Biochemist: Our target is an isochorismatase family protein from an unclassified Aliiglaciecola, possibly just one domain of it.

The target sequence is: MSQKPIRTKSSQILMVDVQSSLYTALDGAEAMLKKCLTLLTAGQRLGIPITAVEQNPQGLGNTVAPLSEFASDTFVKTTFSAFGHSPLSSHLNNLQRSQQRSDLILFGCEAHVCLLQTALDAKRAGYNSVVVWDACASRYEQDRDIAKHRLLAAQCTLVTTESLVFEWLEDYQHPQFKSLIAQIKQH

The starting design, a 67-residue minibinder, is: MSLTQRIYRRLAPLIPLSEAVSGHFALQRFLLEKGFVNKNGLDTDKKPEDEDELFREFQAYFERLRQ

The two are predicted to dock like this:
């Protein structure tokens, strides 16, 4: 199999369950959210479609305020995997078919529950399942660590926010390079 | 839309992007202290009578934290 770079035109972003009640439990929530903000800012400026999904927002709250405005489409699910919700999976599939966006860029919470199950299902559905690991969190470190092992064993692609943004930019002469690199240095 | 989201939308254009996350956490703490959100960041049954005044109170609170 060829390994090909992740490009803006082949990417679509799915933000998984980054909801109000999660980050009140995590010491690392601020750092994780800063990575999410950097990633979504880059995606928006680079013309990459951004979709959000929420689990039980009545009980867990909506997508956190700094991030919610970046998504053009937001879905509500009852399943842990986003792929168990047909309207969402159909939306992602339409982007894949109509725009050739087979690099599914995933991040969110919890790394060992909704994020993990979504990433594994994306792999099985034929996407390049790309997990932005520094933009993923769990309440407990051991759960996050074991989820990483399962993602690697399933041959999902793991990246960091900075690495992915540089991969999208390709060239320091890109019109967005200066502003996006400045944001990366701040976070 | 939650109260946090409504107030944050008013804050966002007035701060640099580097303060977006810290601004959100400050807003959550402020609303928690006022009883408008619970410990999980969800709206309570308490509703502000005047969201414009609430936003102005938050701005003063946030400005003190930024010093």
């Amino acid at each position: 199999m060829s390994q090909k770079p992740i490009r803006t035109k082949s990417s679509q972003i799915l933000m998984v369950d980054v909801q109000s009640s999660l980050y009140t439990a995590l010491d690392g929530a601020e750092a994780m959210l800063k990575k999410c903000l950097t990633l979504l800012t880059a995606g928006q400026r680079l013309g990459i479609p951004i979709t959000a999904v929420e689990q039980n927002p009545q009980g867990l709250g909506n997508t956190v305020a700094p991030l919610s405005e970046f998504a053009s489409d937001t879905f509500v699910k009852t399943t842990f995997s986003a792929f168990g919700h047909s309207p969402l999976s159909s939306h992602l599939n339409n982007l894949q078919r109509s725009q050739q966006r087979s690099d599914l860029i995933l991040f969110g919470c919890e790394a060992h529950v909704c994020l993990l199950q979504t990433a594994l299902d994306a792999k099985r559905a034929g996407y390049n399942s790309v997990v932005v690991w520094d933009a993923c969190a769990s309440r407990y470190e051991q759960d996050r660590d074991i989820a990483k092992h399962r993602l690697l064993a399933a041959q999902c692609t793991l990246v960091t926010t900075e690495s992915l943004v540089f991969e999208w930019l390709e060239d320091y002469q890109h019109p967005q390079f200066k502003s996006l690199i400045a944001q990366i240095k701040q976070h | 839309m939650s109260l946090t989201q409504r107030i944050y939308r008013r804050l966002a254009p007035l701060i640099p992007l580097s303060e977006a996350v810290s601004g959100h956490f400050a807003l959550q703490r402020f609303l928690l202290e006022k009883g408008f959100v619970n410990k999980n960041g969800l709206d309570t049954d308490k509703k502000p009578e005047d969201e414009d005044e609430l936003f102005r109170e938050f701005q003063a609170y946030f400005e003190r934290l930024r010093q």

How does it sit?

Structural biologist: Every structure and binding effect we discuss is computed, not measured. On the binder's first helix, Gln5, Tyr8 and Arg9 meet the target's Ala65, Pro66 and Glu69. On its second, Leu17, Val21, His24 and Phe25 cover a largely helical surface including the target's Tyr23, Leu33 and Leu37. In a binder loop, Asn40 and Leu42 reach the target's Ser21 and Gly59.

Biochemist: If the binder's leucine 42 goes to phenylalanine, is the complex more or less stable?

Structural biologist: Less stable, by prediction. Leu42 rests against the target's Gly59, and the mutant has no reliable pose. Perhaps a rigid ring fits poorly so near the target's backbone.

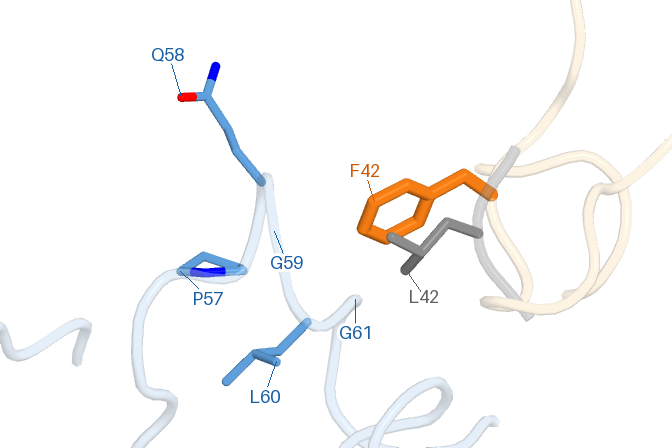
Leucine 42 to phenylalanine near the target's Gly59, with the old side chain gray, the new one orange and target residues blue. Each close-up shows one of several predicted models, with close polar atoms joined by dashes; some don't hold up in repeat predictions, and the text doesn't count them.

Biochemist: Will phenylalanine 25 to tyrosine, asparagine 40 to glutamine and leucine 42 to phenylalanine together let the binder engage more strongly?

Structural biologist: No, much less strongly in the prediction. Originally Phe25 touches the target's Tyr23, Glu30 and Leu33, and Asn40 makes a backbone hydrogen bond with its Ser21. This mutant cannot be placed confidently, and the comparison doesn't separate the edits.

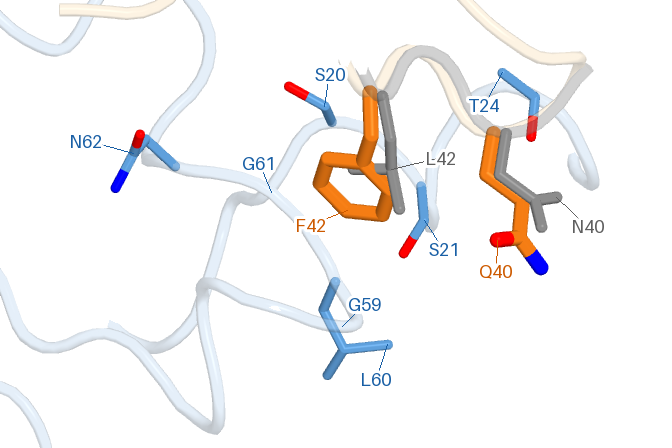
Leucine 42 to phenylalanine and asparagine 40 to glutamine, overlaid on the earlier pose near the target's Ser21 and Gly59.

Biochemist: With phenylalanine 25 to tyrosine alone, does binding suffer?

Structural biologist: Yes, predicted binding suffers badly, and the pose is again uncertain. Tyrosine adds only a hydroxyl, so I infer that the spot by the target's Tyr23 and Leu33 lacks room or a partner for it.

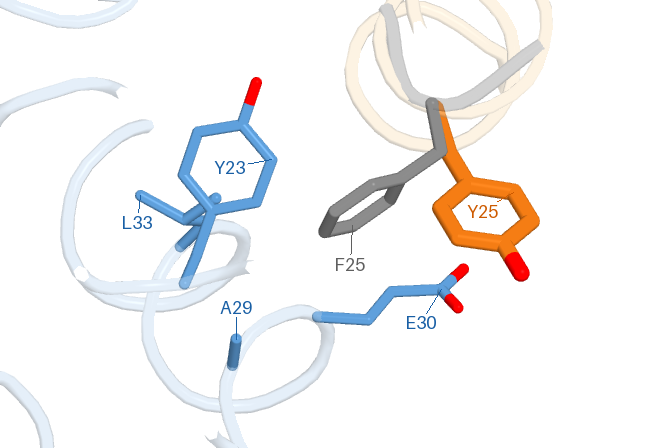
Phenylalanine 25 to tyrosine, overlaid on the earlier pose near the target's Tyr23, Glu30 and Leu33.

Biochemist: Is histidine 24 to lysine a gain, a loss or neutral?

Structural biologist: A large predicted loss. His24 hydrogen-bonds to the target's Tyr23 and lies against that ring and Pro66. No dependable pose emerges with lysine, whose flexible, charged chain probably suits those surfaces poorly.

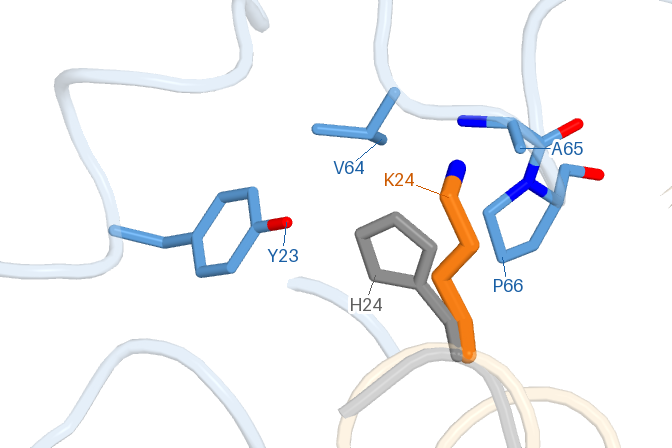
Histidine 24 to lysine, overlaid on the earlier pose near the target's Tyr23 and Pro66.

Biochemist: Does histidine 24 to phenylalanine compromise binding?

Structural biologist: No, it's a predicted improvement, and becomes the best design so far. The hydrogen bond goes, but Phe24 keeps the target's Tyr23 and Pro66 and adds Val64 and Ala65. This patch seems to value a nonpolar ring above that bond.

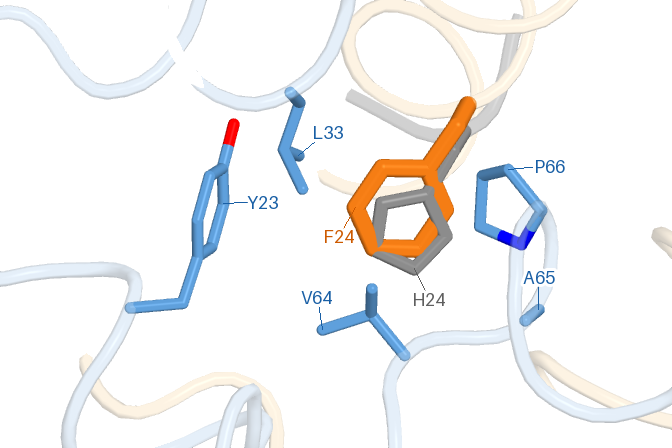
Histidine 24 to phenylalanine among the target's Tyr23, Val64, Ala65 and Pro66.

Biochemist: From there, do arginine 9 to leucine and phenylalanine 24 to proline make the complex more or less stable?

Structural biologist: Far less stable, as modelled, with no trustworthy pose. Leucine cannot form Arg9's salt bridge with the target's Glu69, while proline removes the aromatic ring and tends to disrupt helices. Either could contribute, and we keep neither.

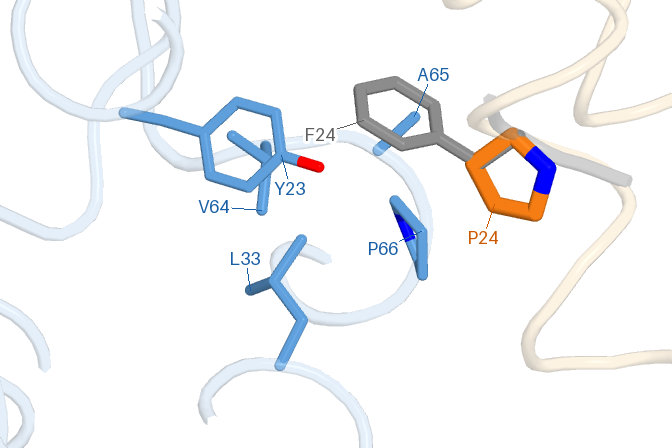
Phenylalanine 24 to proline, overlaid on the earlier pose near the target's Tyr23, Val64 and Pro66.

Biochemist: Will phenylalanine 25 to valine let the binder engage more strongly?

Structural biologist: Yes, the prediction is stronger binding, so Val25 stays. It touches only the target's Glu30, giving up Tyr23 and Leu33, so the contacts don't explain the gain. Given the tyrosine result, the site may simply be cramped.

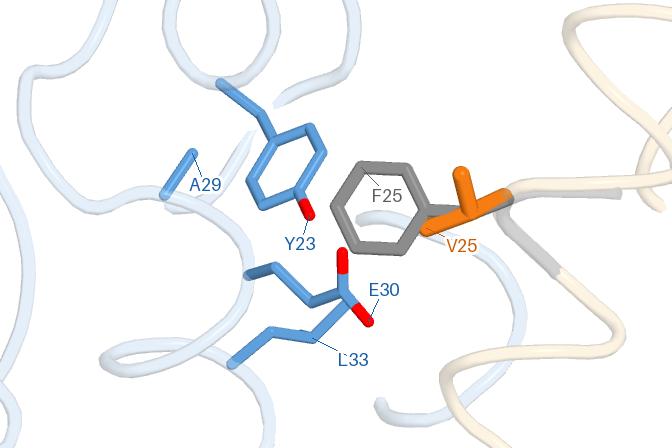
Phenylalanine 25 to valine near the target's Tyr23, Glu30 and Leu33.

Biochemist: If we add glutamine 5 to lysine and leucine 17 to tyrosine, does binding suffer?

Structural biologist: No, predicted binding improves, and both carry forward. Gln5 rests on the target's Ala65, whereas Lys5 hydrogen-bonds to its Ser68 and pairs with Glu69. Tyr17 keeps leucine's contacts with the target's Leu37 and Gln183, reaches His187, and both touches and hydrogen-bonds to Thr41. Each looks useful, but I can't divide the credit.

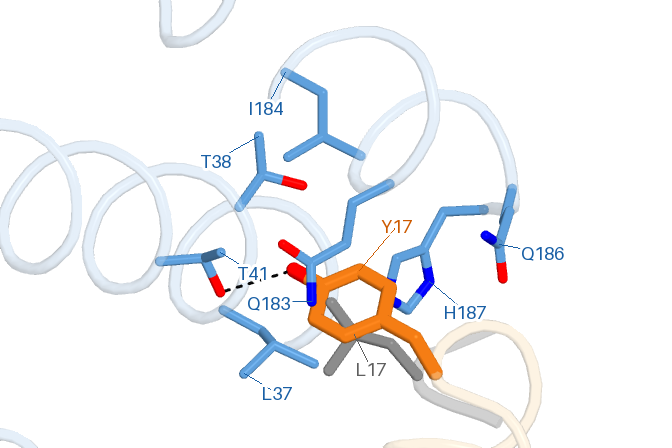
Leucine 17 to tyrosine among the target's Leu37, Thr41, Gln183 and His187.

Biochemist: How would you label alanine 20 to tryptophan, asparagine 40 to arginine and glycine 41 to alanine together?

Structural biologist: A predicted gain, making this mutant the best design so far. The binder's Ala20 and Gly41 only graze the target, but Trp20 settles against its Leu37 and Ala41 against its Ser20. Arg40, like asparagine, has a backbone hydrogen bond with the target's Ser21. Fuller packing may be the reason, though no edit is isolated.

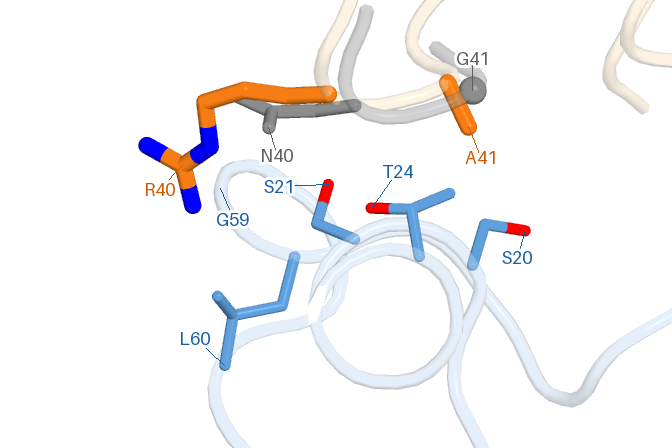
Asparagine 40 to arginine and glycine 41 to alanine near the target's Ser20, Ser21 and Thr24.

Biochemist: Do arginine 9 to serine and serine 18 to alanine compromise binding?

Structural biologist: No, the prediction roughly matches the best design so far, which we retain. Ser9 loses the salt bridge to the target's Glu69. Ala18 still touches the target's Gln186 and adds a backbone hydrogen bond there, while the binder's Tyr17 and Val21 gain contacts with His187. Either these changes cancel or the bridge matters little.

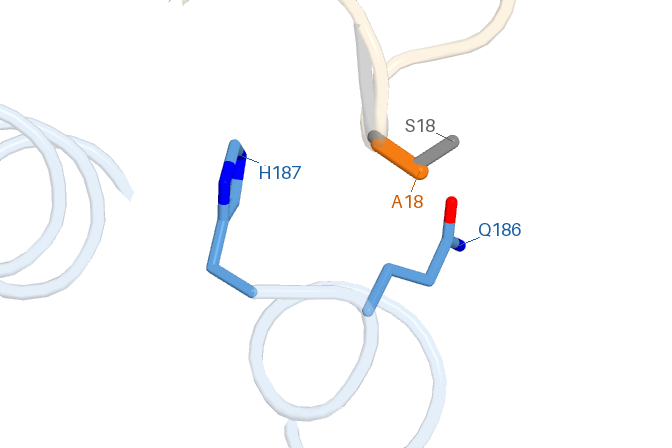
Serine 18 to alanine beside the target's Gln186 and His187.

Biochemist: With tyrosine 8 to histidine, is the complex more or less stable?

Structural biologist: Much less stable, by prediction. His8 touches the target's Ala65 and Pro66 just as tyrosine does. Elsewhere, the binder's Lys5 loses its bond to Ser68 and its Trp20 picks up the target's Phe70. That hardly explains so large a drop; perhaps a smaller, more polar ring covers the patch less well.

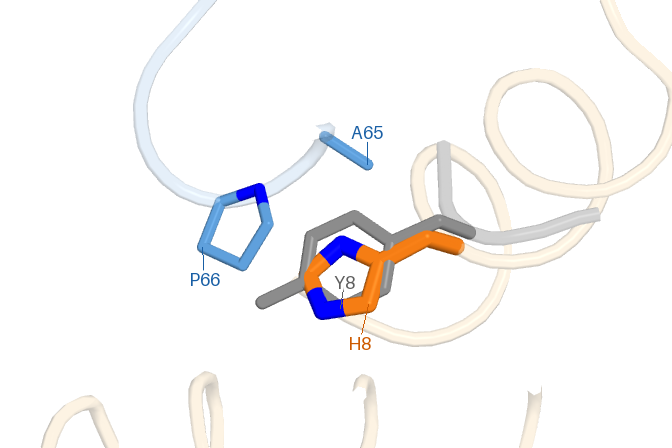
Tyrosine 8 to histidine against the target's Ala65 and Pro66.

Biochemist: Will arginine 9 to lysine let the binder engage more strongly?

Structural biologist: No, about as strongly in the model, so Arg9 remains. Lys9 only brushes the target's Glu69, and the binder's Arg40 loses its packing against Ser21. Again the salt bridge looks dispensable, possibly because our Lys5 also pairs with Glu69.

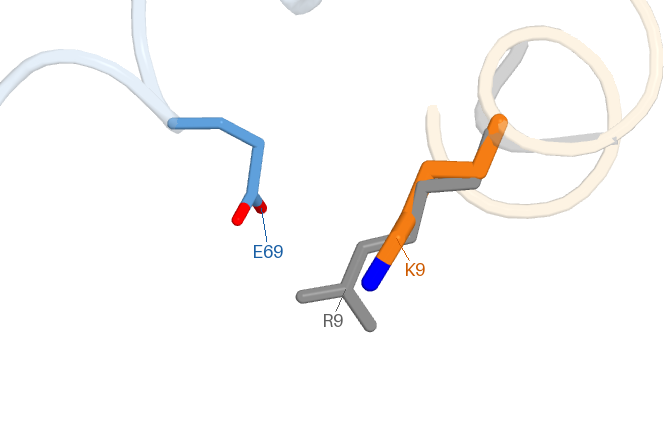
Arginine 9 to lysine near the target's Glu69.

Biochemist: If arginine 9 to lysine comes with tyrosine 17 to asparagine, does binding suffer?

Structural biologist: Yes, predicted binding suffers. Lys9 does bridge to the target's Glu69 here, but Asn17 trades all of tyrosine's packing and its Thr41 bond for a hydrogen bond to the target's Gln183. The binder's Ser18 and Trp20 gain contacts, while its Lys5 loses Ser68. Since Lys9 alone is neutral, the missing ring is the likely cause.

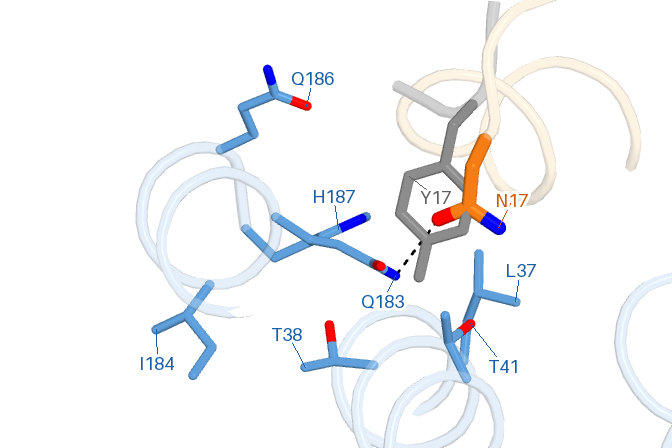
Tyrosine 17 to asparagine among the target's Leu37, Thr41, Gln183 and His187.

Biochemist: Gain, loss or neutral for valine 25 to phenylalanine with arginine 40 to glutamate?

Structural biologist: A large predicted loss. Phe25 touches the target's Ala29 and Leu33 as well as Glu30, but it reverses an earlier gain. Glu40 loses the backbone bond to the target's Ser21 and scarcely reaches that residue or Ser20. Both edits may hurt.

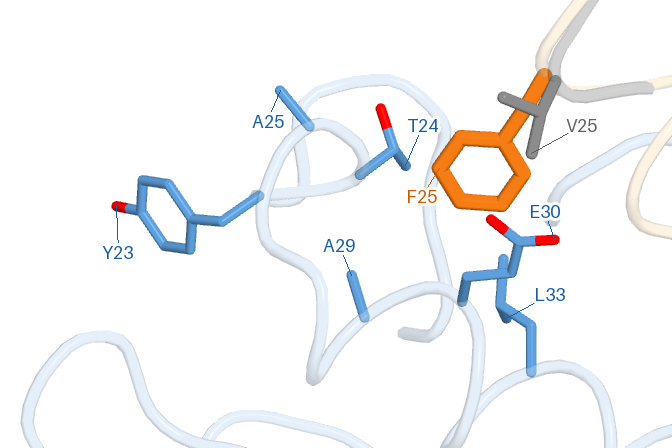
Valine 25 to phenylalanine near the target's Ala29, Glu30 and Leu33.

Biochemist: Does lysine 39 to arginine compromise binding?

Structural biologist: No, predicted binding is about the same, so we keep lysine. Both residues only skim the target's Thr24 from the binder's loop, which presumably leaves little to change.

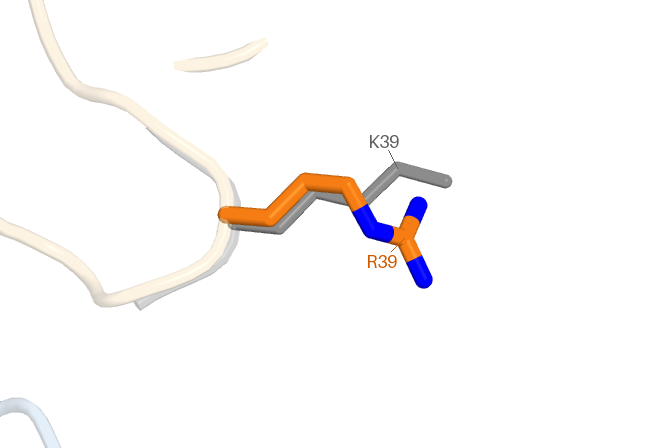
Lysine 39 to arginine, with no target residue close enough to be drawn.

Biochemist: Which design comes out best overall?

Structural biologist: The one carrying Lys5, Tyr17, Trp20, Phe24, Val25, Arg40 and Ala41. Its modelled interface is confident, and it is predicted to bind far better than the start.

Its sequence is: MSLTKRIYRRLAPLIPYSEWVSGFVALQRFLLEKGFVNKRALDTDKKPEDEDELFREFQAYFERLRQ

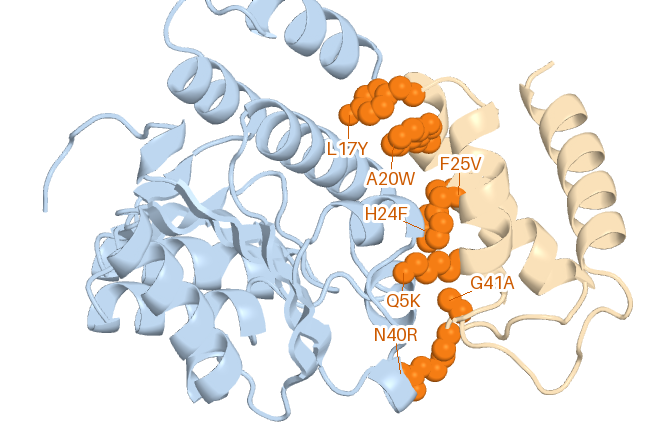
The whole final complex, with the target pale blue, the binder pale orange and side chains that differ from the start as orange spheres.

Biochemist: So what does this target want from a binder?

Structural biologist: The predictions favor aromatic rings at three binder positions: Phe24 on the target's Tyr23 and Val64 to Pro66, Tyr8 on Ala65 and Pro66, and Tyr17 between Leu37, Thr41 and His187. They favor compact valine at 25, with the binder's Val21 covering the target's Leu33 and Leu37.

With less certainty, because the edits come in groups, they support Lys5 facing the target's Glu69, Trp20 on its Leu37, and Arg40 and Ala41 by its Ser21 and Ser20. Binder positions 9 and 39 tolerate either lysine or arginine.

They argue against histidine at 8, lysine at 24, tyrosine or phenylalanine at 25, phenylalanine at 42 and probably asparagine at 17. Proline at 24 and glutamate at 40 are also suspect, though neither is tested alone.